# Design review: a nanobody against AaxB

The target is AaxB, a pyruvoyl-dependent arginine decarboxylase from Chloroflexota, and the sequence used may be one domain of it.

Target sequence: MFQPKYACLVTGASEGETELNAFDNALLEAGIGDINLIKASSIMPPEVEVVQELGTLGKGAFLPVVYTAVSSKQRGDILVAAIGYGRSDDGFGVIMEASDVNRQEEEVRKEVEEKIKFAFARRGIALEEIRVLSKTHKVQECGCVIAACVFY

The binder is a 125-residue nanobody, starting from: QVQLVESGGGSVQAGGSLRLSCAASGSTSILYLMGWFRQAPGKEREGVAALDTLFGNTYYANSVKGRFTVSLDNAKNTVYLQMNSLKPEDTALYYCAAADIFFRKGALSEKYNYWGQGTQVTVSA

This is the structural model for those sequences.
């Protein structure tokens, strides 16, 4: 059973020839473009160390990732993605995300904060630690933004 | 990408009052904690008061409870420290600090990642 040692919040944004290429390029900017993403739901394991800088990832590795992405082909669209975690005293917690088009970055960050608060309230646990990371991108021709928490 | 600039320091007689200001600029929307620390000559820097932007709670060192009040003006991105009933023991260099991570336990610890240059407060007997 995979038990990750680390989690890292990352963001990326880019343009591409197609929406899938823009997504691939956004993953490369975020530092996770050369791994296979296994989508994880929303849980922060208690023993995981959250690091500020992404470590070295093996090309082609299969790693769990909580993420959100949004893309657009409309010139001038402002893409926003945000991801955050909340932890209790023992390190257990949740990872929540939000993304949108033409919304204020602050509003999208607040949505992530609210999702975290709701998750802690529902579980009846105290919120001890929170951090949110976000990224915006103005679309030129075909753009994508991603926000992610990668486990490794 | 956050800059903090303190002002309002000075000299005052014991029993007097001063108000410190800390203007924050740059990416201030990412900040979850803003607070005040102080360092007296020959002593370790200590947390004085802090305020979080997530729940709106305030935090105070026992030595200043009832005398000092921390507050935030969101429109100006400015945090204040109102210091009343000042004592000579409050003489120190006062620093504004901010963090882009929230810690409930440890809001007065030195886990802050943005720091101002400090403003001197001197309280004479």
């Amino acid at each position: 059973m995979f038990q990750p040692k680390y989690a890292c919040l990352v963001t990326g944004a880019s343009e591409g020839e197609t929406e899938l290429n823009a997504f691939d390029n956004a993953l490369l900017e975020a530092g996770i473009g050369d791994i296979n993403l296994i989508k994880a739901s929303s849980i922060m394991p208690p023993e995981v160390e959250v690091v500020q800088e992404l470590g070295t990832l093996g090309k082609g590795a299969f790693l769990p990732v909580v993420y959100t992405a949004v893309s657009s082909k409309q010139r001038g669209d402002i893409l926003v993605a945000a991801i955050g975690y909340g932890r209790s005293d023992d390190g257990f917690g949740v990872i929540m995300e939000a993304s949108d088009v033409n919304r204020q970055e602050e509003e999208v960050r607040k949505e992530v904060e609210e999702k975290i608060k709701f998750a802690f309230a529902r579980r009846g646990i105290a919120l001890e630690e929170i951090r949110v990371l976000s990224k915006t991108h103005k679309v030129q021709e075909c753009g994508c933004v991603i926000a992610a928490c990668v486990f490794y | 990408q956050v800059q903090l600039v303190e002002s309002g320091g000075g000299s005052v007689q014991a029993g007097g009052s001063l108000r410190l200001s800390c203007a924050a600029s740059g990416s201030t929307s990412i900040l979850y904690l803003m607070g005040w620390f102080r360092q007296a000559p020959g002593k370790e820097r200590e947390g004085v008061a802090a305020l979080d932007t997530l729940f709106g709670n305030t935090y105070y060192a026992n030595s200043v409870k009832g005398r000092f009040t921390v507050s935030l003006d969101n429109a100006k991105n400015t945090v204040y420290l109102q210091m009343n009933s000042l004592k000579p023991e409050d003489t120190a260099l006062y620093y504004c600090a901010a963090a882009d991570i929230f810690f409930r336990k440890g809001a007065l610890s030195e886990k802050y990642n943005y720091w101002g240059q400090g403003t001197q407060v001197t309280v004479s007997a």

The site pairs a helical surface, including target R109, E113 and K117, with the strand from target E128 to V132 and the preceding loop residue L127. Numbering is sequential along each chain and follows no antibody scheme. Every structure and binding outcome here is predicted, and none is measured. Each variant is built on the best design so far, called the template.

## 1. S29Y+F102W

Binder S29 in CDR1 only grazes target E106 and R109. Binder F102 in CDR3 lies along target E128, E129 and I130, pairing backbones with I130. Once S29Y+F102W is made, the binder is predicted to grip about as tightly as the template, which stays.

Y29 reaches target R131 and L133, and W102 adds target L127. Binder D100 gains a salt bridge to target R131, while binder K105 loses one to target D89. The added contacts bring no net benefit.

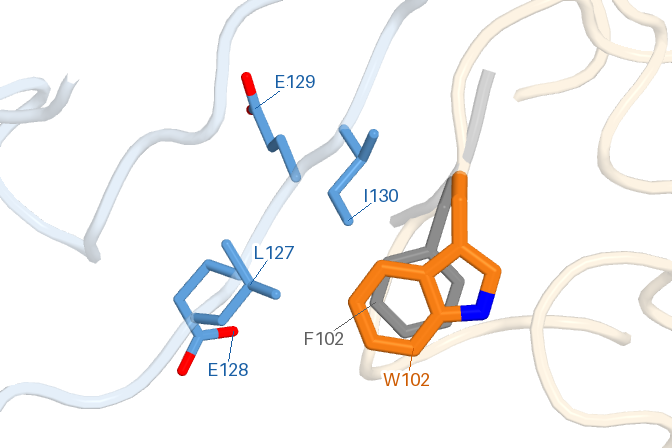
F102W beside target L127 to I130, with the old side chain gray, the new one orange and target residues blue. Dashes in these pictures mark polar contacts in a single prediction; some don't hold up in repeat predictions, and the text doesn't count them.

## 2. L54G+R104G

Binder L54 in CDR2 rests against target E113, K117 and I130. Binder R104 in CDR3 holds target E128 through a salt bridge and a backbone hydrogen bond. With L54G+R104G in place, predicted binding is far weaker than for the template.

The variant has no reliable placement on the target. Glycine removes both side chains and probably loosens both loops, though neither mutation can be blamed alone.

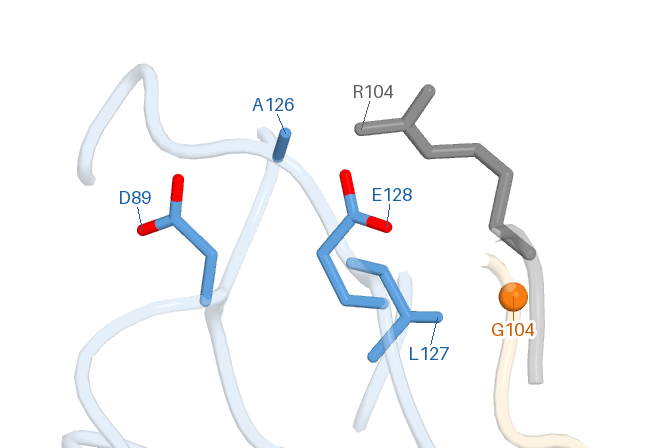
R104G near target D89, A126, L127 and E128.

## 3. Y32L+I101Q

Binder Y32 in CDR1 touches and hydrogen-bonds to target E113, while binder I101 in CDR3 contacts target E129 and R131. Y32L+I101Q leaves predicted affinity diminished relative to the template.

L32 meets target I130 instead, and Q101 keeps only target R131. Leucine cannot replace the tyrosine's hydrogen bond, a plausible cost, although I101Q may contribute.

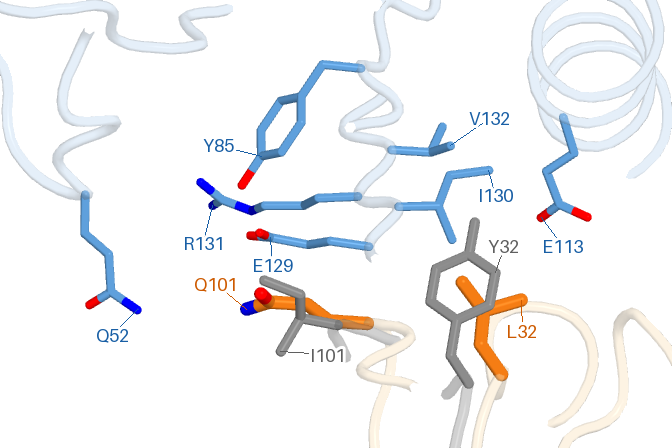
Y32L+I101Q with target residues including E113, E129, I130 and R131.

## 4. S29N+Y32G+F55L

Binder S29 skims the target helix, Y32 bonds to target E113, and F55 in CDR2 leans on target K117 and L127. Between S29N+Y32G+F55L and the template, the predicted advantage goes to the template by a wide margin.

No dependable complex emerges. Removing two aromatic rings from the interface is the likely cause, but the three effects cannot be separated.

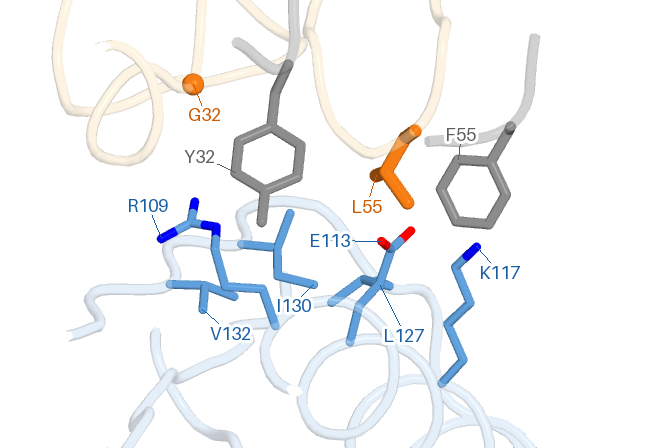
Y32G+F55L with target residues including E113, K117 and L127.

## 5. F55P

Binder F55, whose ring sits against target K117 and L127, now changes alone. F55P sharply decreases the binder's predicted affinity.

The bound arrangement is uncertain. Proline offers less nonpolar surface and restricts the backbone, so lost packing, a distorted CDR2 or both could be responsible.

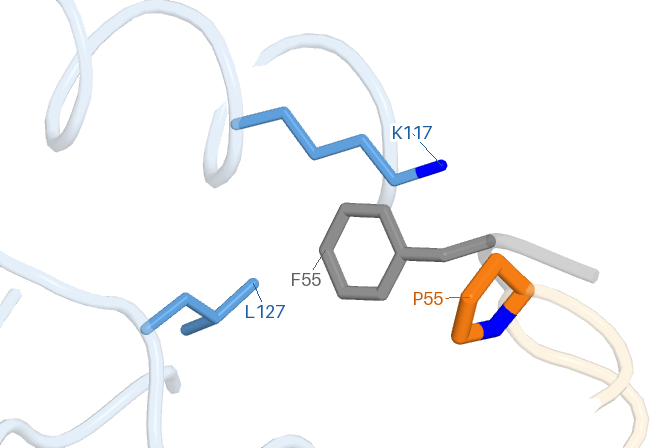
F55P beside target K117 and L127.

## 6. I30T

Binder I30 in CDR1 rests on target R109. Once I30T is made, the binder is expected to hold the target about as tightly as the template does, and I30 stays.

T30 keeps the same contact. Both side chains are beta-branched, which may be enough beside a flexible arginine.

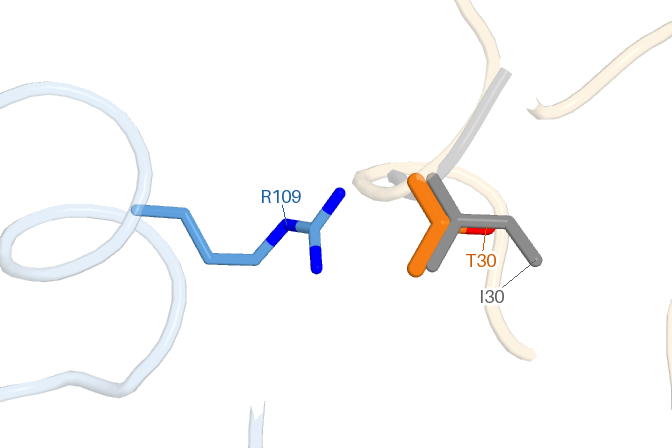
I30T beside target R109.

## 7. Y32D

Binder Y32, the hydrogen-bond partner of target E113, becomes aspartate. With Y32D in place, computed binding is much weaker than for the template.

The new contacts cannot be assigned with confidence. Aspartate gives up the ring and would put negative charge near target E113, so lost packing and repulsion are both plausible.

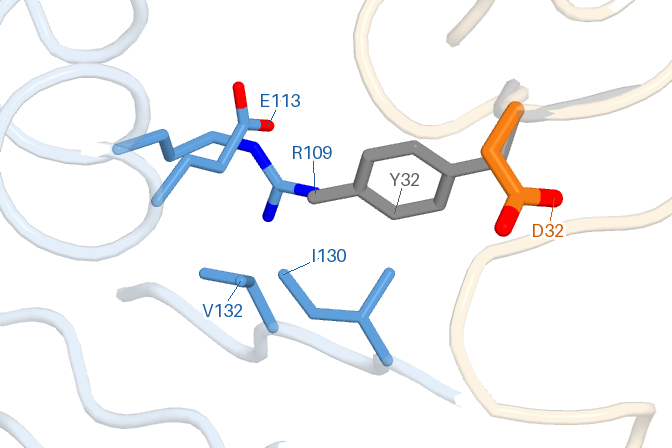
Y32D laid onto the template's pose, with target R109, E113, I130 and V132.

## 8. S29D+Y32K+L54E

Binder S29 lightly brushes target E106 and R109, Y32 bonds to target E113, and L54 spans target E113, K117 and I130. Under S29D+Y32K+L54E, predicted affinity is greatly diminished.

No convincing binding mode appears. Lysine could in principle complement target E113, but it sacrifices the ring, and E54 would bring charge to nonpolar target I130. Any of the mutations may share the blame.

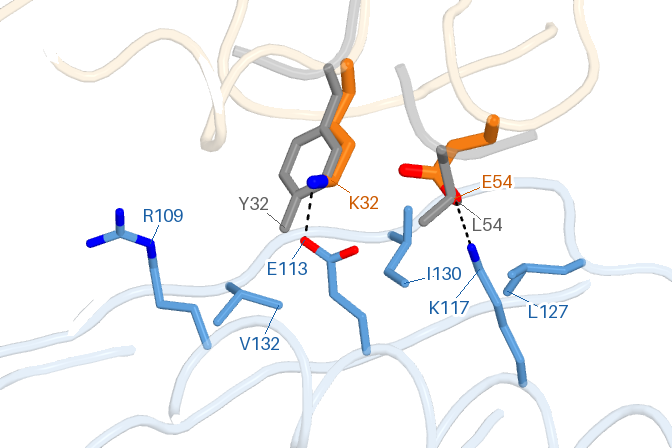
Y32K+L54E with target residues including E113, K117 and I130.

## 9. L54I+I101T+F102W

Binder L54 touches target E113, K117 and I130, I101 touches target E129 and R131, and F102 follows target E128 to I130. Comparing L54I+I101T+F102W with the template, the predicted advantage goes to the variant, which becomes the template.

I54 concentrates on target I130, T101 keeps both partners, and W102 adds target L127 while preserving the backbone pairing. Elsewhere, binder Y32 hydrogen-bonds to target R109, F55 reaches target I130, and D100 forms a salt bridge with target R131. A closer fit around target I130 may explain the gain. No single mutation earns the credit, particularly as F102W also appears in the neutral variant 1.

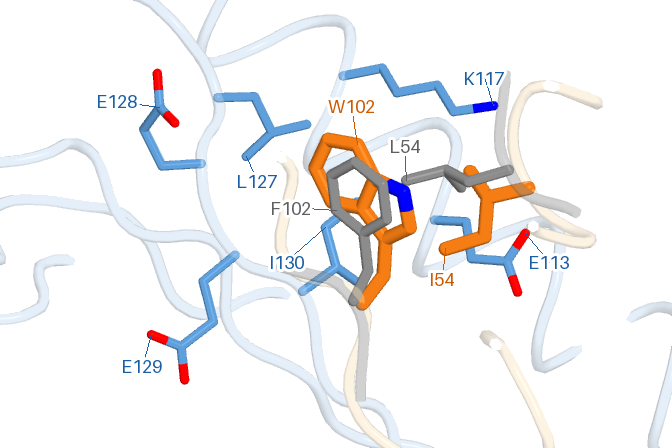
L54I+F102W with target E113, K117 and L127 to I130.

## 10. A107L

Binder A107 in CDR3 has no persistent contact with the target. A107L increases the binder's predicted affinity and is carried forward.

L107 makes no lasting contact either, and the salt bridges from binder D100 to target R131 and binder K105 to target D89 disappear. The contacts do not explain the gain, though an effect on CDR3 shape is possible.

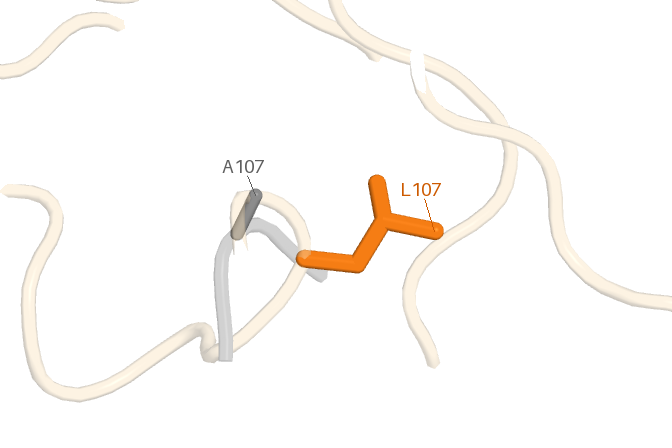
A107L, with no target residue close enough to draw.

## 11. Y32Q

In this template, binder Y32 hydrogen-bonds to target E113 and lies against both it and target V132. Once Y32Q is made, the binder is predicted to grip far more loosely.

Q32 makes only glancing contact with target R109, E113 and I130 to V132, and binder I54 comes away from target I130. Glutamine can donate hydrogen bonds, so tyrosine's reach and rigid ring probably matter too.

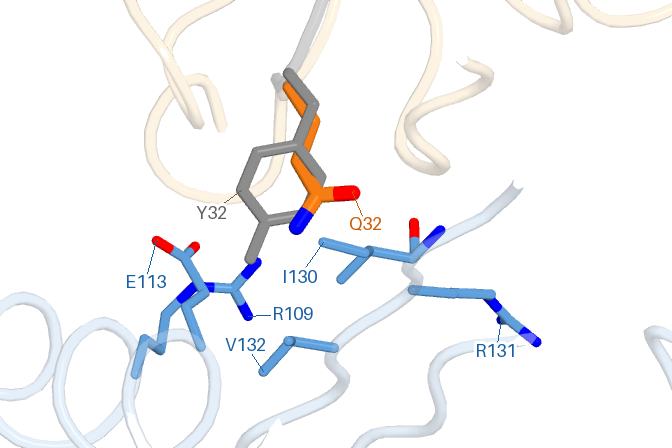
Y32Q among target R109, E113 and I130 to V132.

## 12. W102Y

Binder W102 covers target L127 to I130. With W102Y in place, modelled binding is weaker than for the template.

Y102 keeps the backbone bond and its contacts with target E129 and I130, but loses target L127 and E128. Binder F55 also leaves target I130. The larger indole appears to fill this surface better.

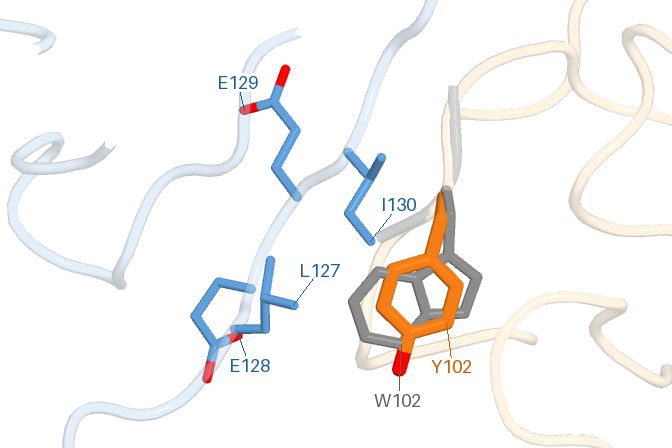
W102Y along target L127 to I130.

## 13. S29Y+F103Y

Binder S29 scarcely reaches target R109, and F103 in CDR3 only skims target E128 and E129. Set against the template, S29Y+F103Y has the predicted advantage and takes its place.

Y29 hydrogen-bonds to target E105 and spreads over target E105, E106 and R109, while Y103 settles against target E129. Firming up these marginal contacts probably helps, though neither mutation is isolated. Y29 touches different residues in variant 1, so its role seems to depend on context.

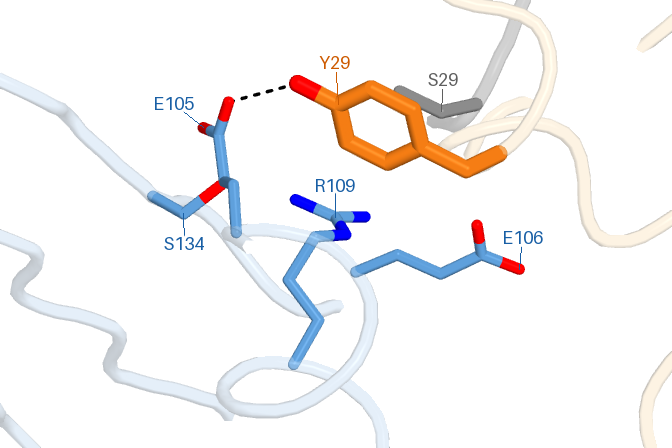
S29Y with target E105, E106, R109 and S134.

## 14. Y29V+F55L+W102V

Binder Y29 covers target E105, E106 and R109, F55 meets target K117 and I130, and W102 lines target L127 to I130. Y29V+F55L+W102V greatly decreases predicted affinity.

The binder cannot be placed reliably. Shrinking three aromatic residues together probably strips away too much contact surface.

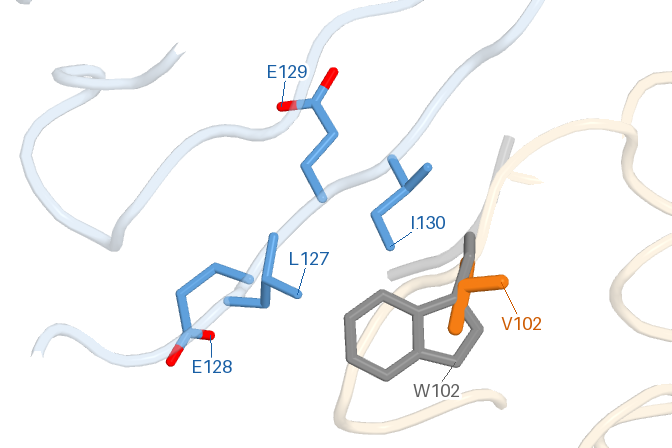
W102V laid onto the template's pose, with target L127 to I130.

## 15. I30T+A99S

Binder I30 contacts target R109, while A99 in CDR3 has no regular target partner. Once I30T+A99S is made, the expected grip is about that of the template, which stays.

T30 still meets target R109 and S99 gains no partner, consistent with a neutral result.

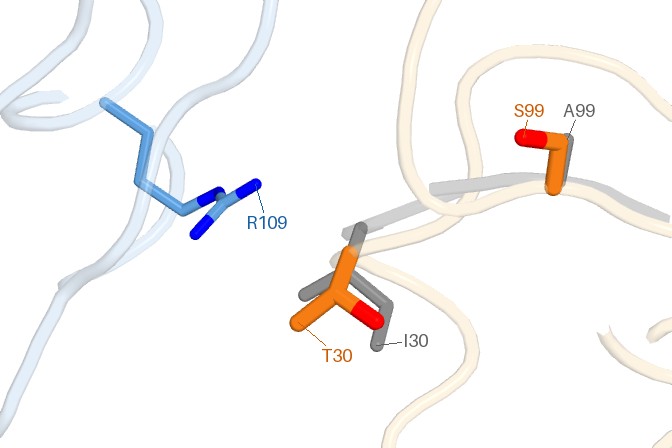
I30T+A99S with target R109.

## 16. I30T+G106A+S109P

Binder I30 sits on target R109, whereas binder G106 and S109 in CDR3 make no sustained target contact. With I30T+G106A+S109P in place, predicted binding is about the same, and the template is kept.

T30 preserves its contact, and binder A106 and P109 remain unengaged. Binder I54 loses the packing against target E113 and K117 that it has in this template, apparently at little net cost.

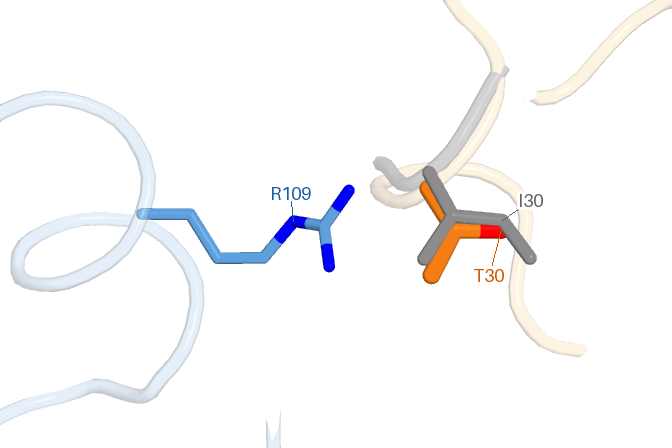
I30T next to target R109.

## 17. I30T+D100E

Binder I30 touches target R109, and D100 in CDR3 just grazes target R131. Under I30T+D100E, predicted affinity is retained, and the template is unchanged.

T30 keeps target R109, while the longer E100 only brushes target I130 and R131 and forms no salt bridge. Binder I54 again stops packing against target E113 and K117, suggesting that this packing is secondary.

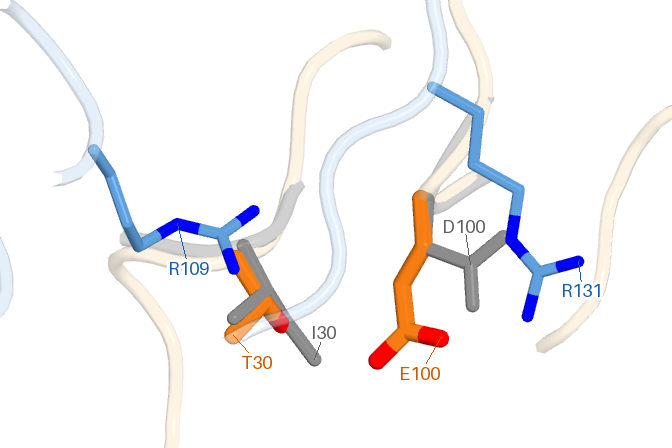
I30T+D100E with target R109 and R131.

## The final design

The best design is variant 13, carrying S29Y+L54I+I101T+F102W+F103Y+A107L. It is predicted to bind far better than the start, with a confidently modelled interface.

Final sequence: QVQLVESGGGSVQAGGSLRLSCAASGSTYILYLMGWFRQAPGKEREGVAALDTIFGNTYYANSVKGRFTVSLDNAKNTVYLQMNSLKPEDTALYYCAAADTWYRKGLLSEKYNYWGQGTQVTVSA

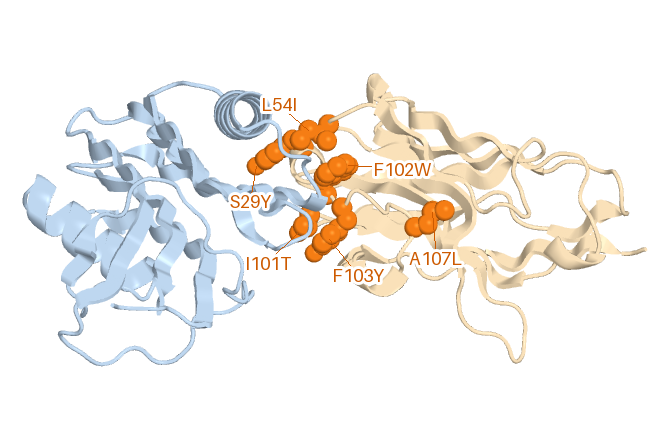
The final complex, with the target pale blue, the binder pale orange and side chains that differ from the start as orange spheres.

## What the target wants

The predictions favor aromatic side chains spread over this largely charged site. On the helix, binder Y32 hydrogen-bonds to target E113, and every variant replacing it fares worse. Binder Y29 extends that coverage to target E105. Between helix and strand, nonpolar binder I54 and aromatic F55 cover target K117 and I130.

Along the strand, the predictions favor tryptophan over tyrosine at binder 102. Binder W102 and R104 pair backbones with target I130 and E128 respectively, and the arginine adds a salt bridge to E128. Binder T101 and Y103 both meet target E129. Leucine is preferred to alanine at binder 107 for reasons the contacts do not reveal, while binder 30, 99, 100, 106 and 109 tolerate the substitutions tried.

The changes to avoid are aspartate or glutamine at binder 32, proline at 55 and a smaller residue at 102. Combined mutations also argue, less directly, against glycine or glutamate at binder 54, leucine at 55 and glycine at 104.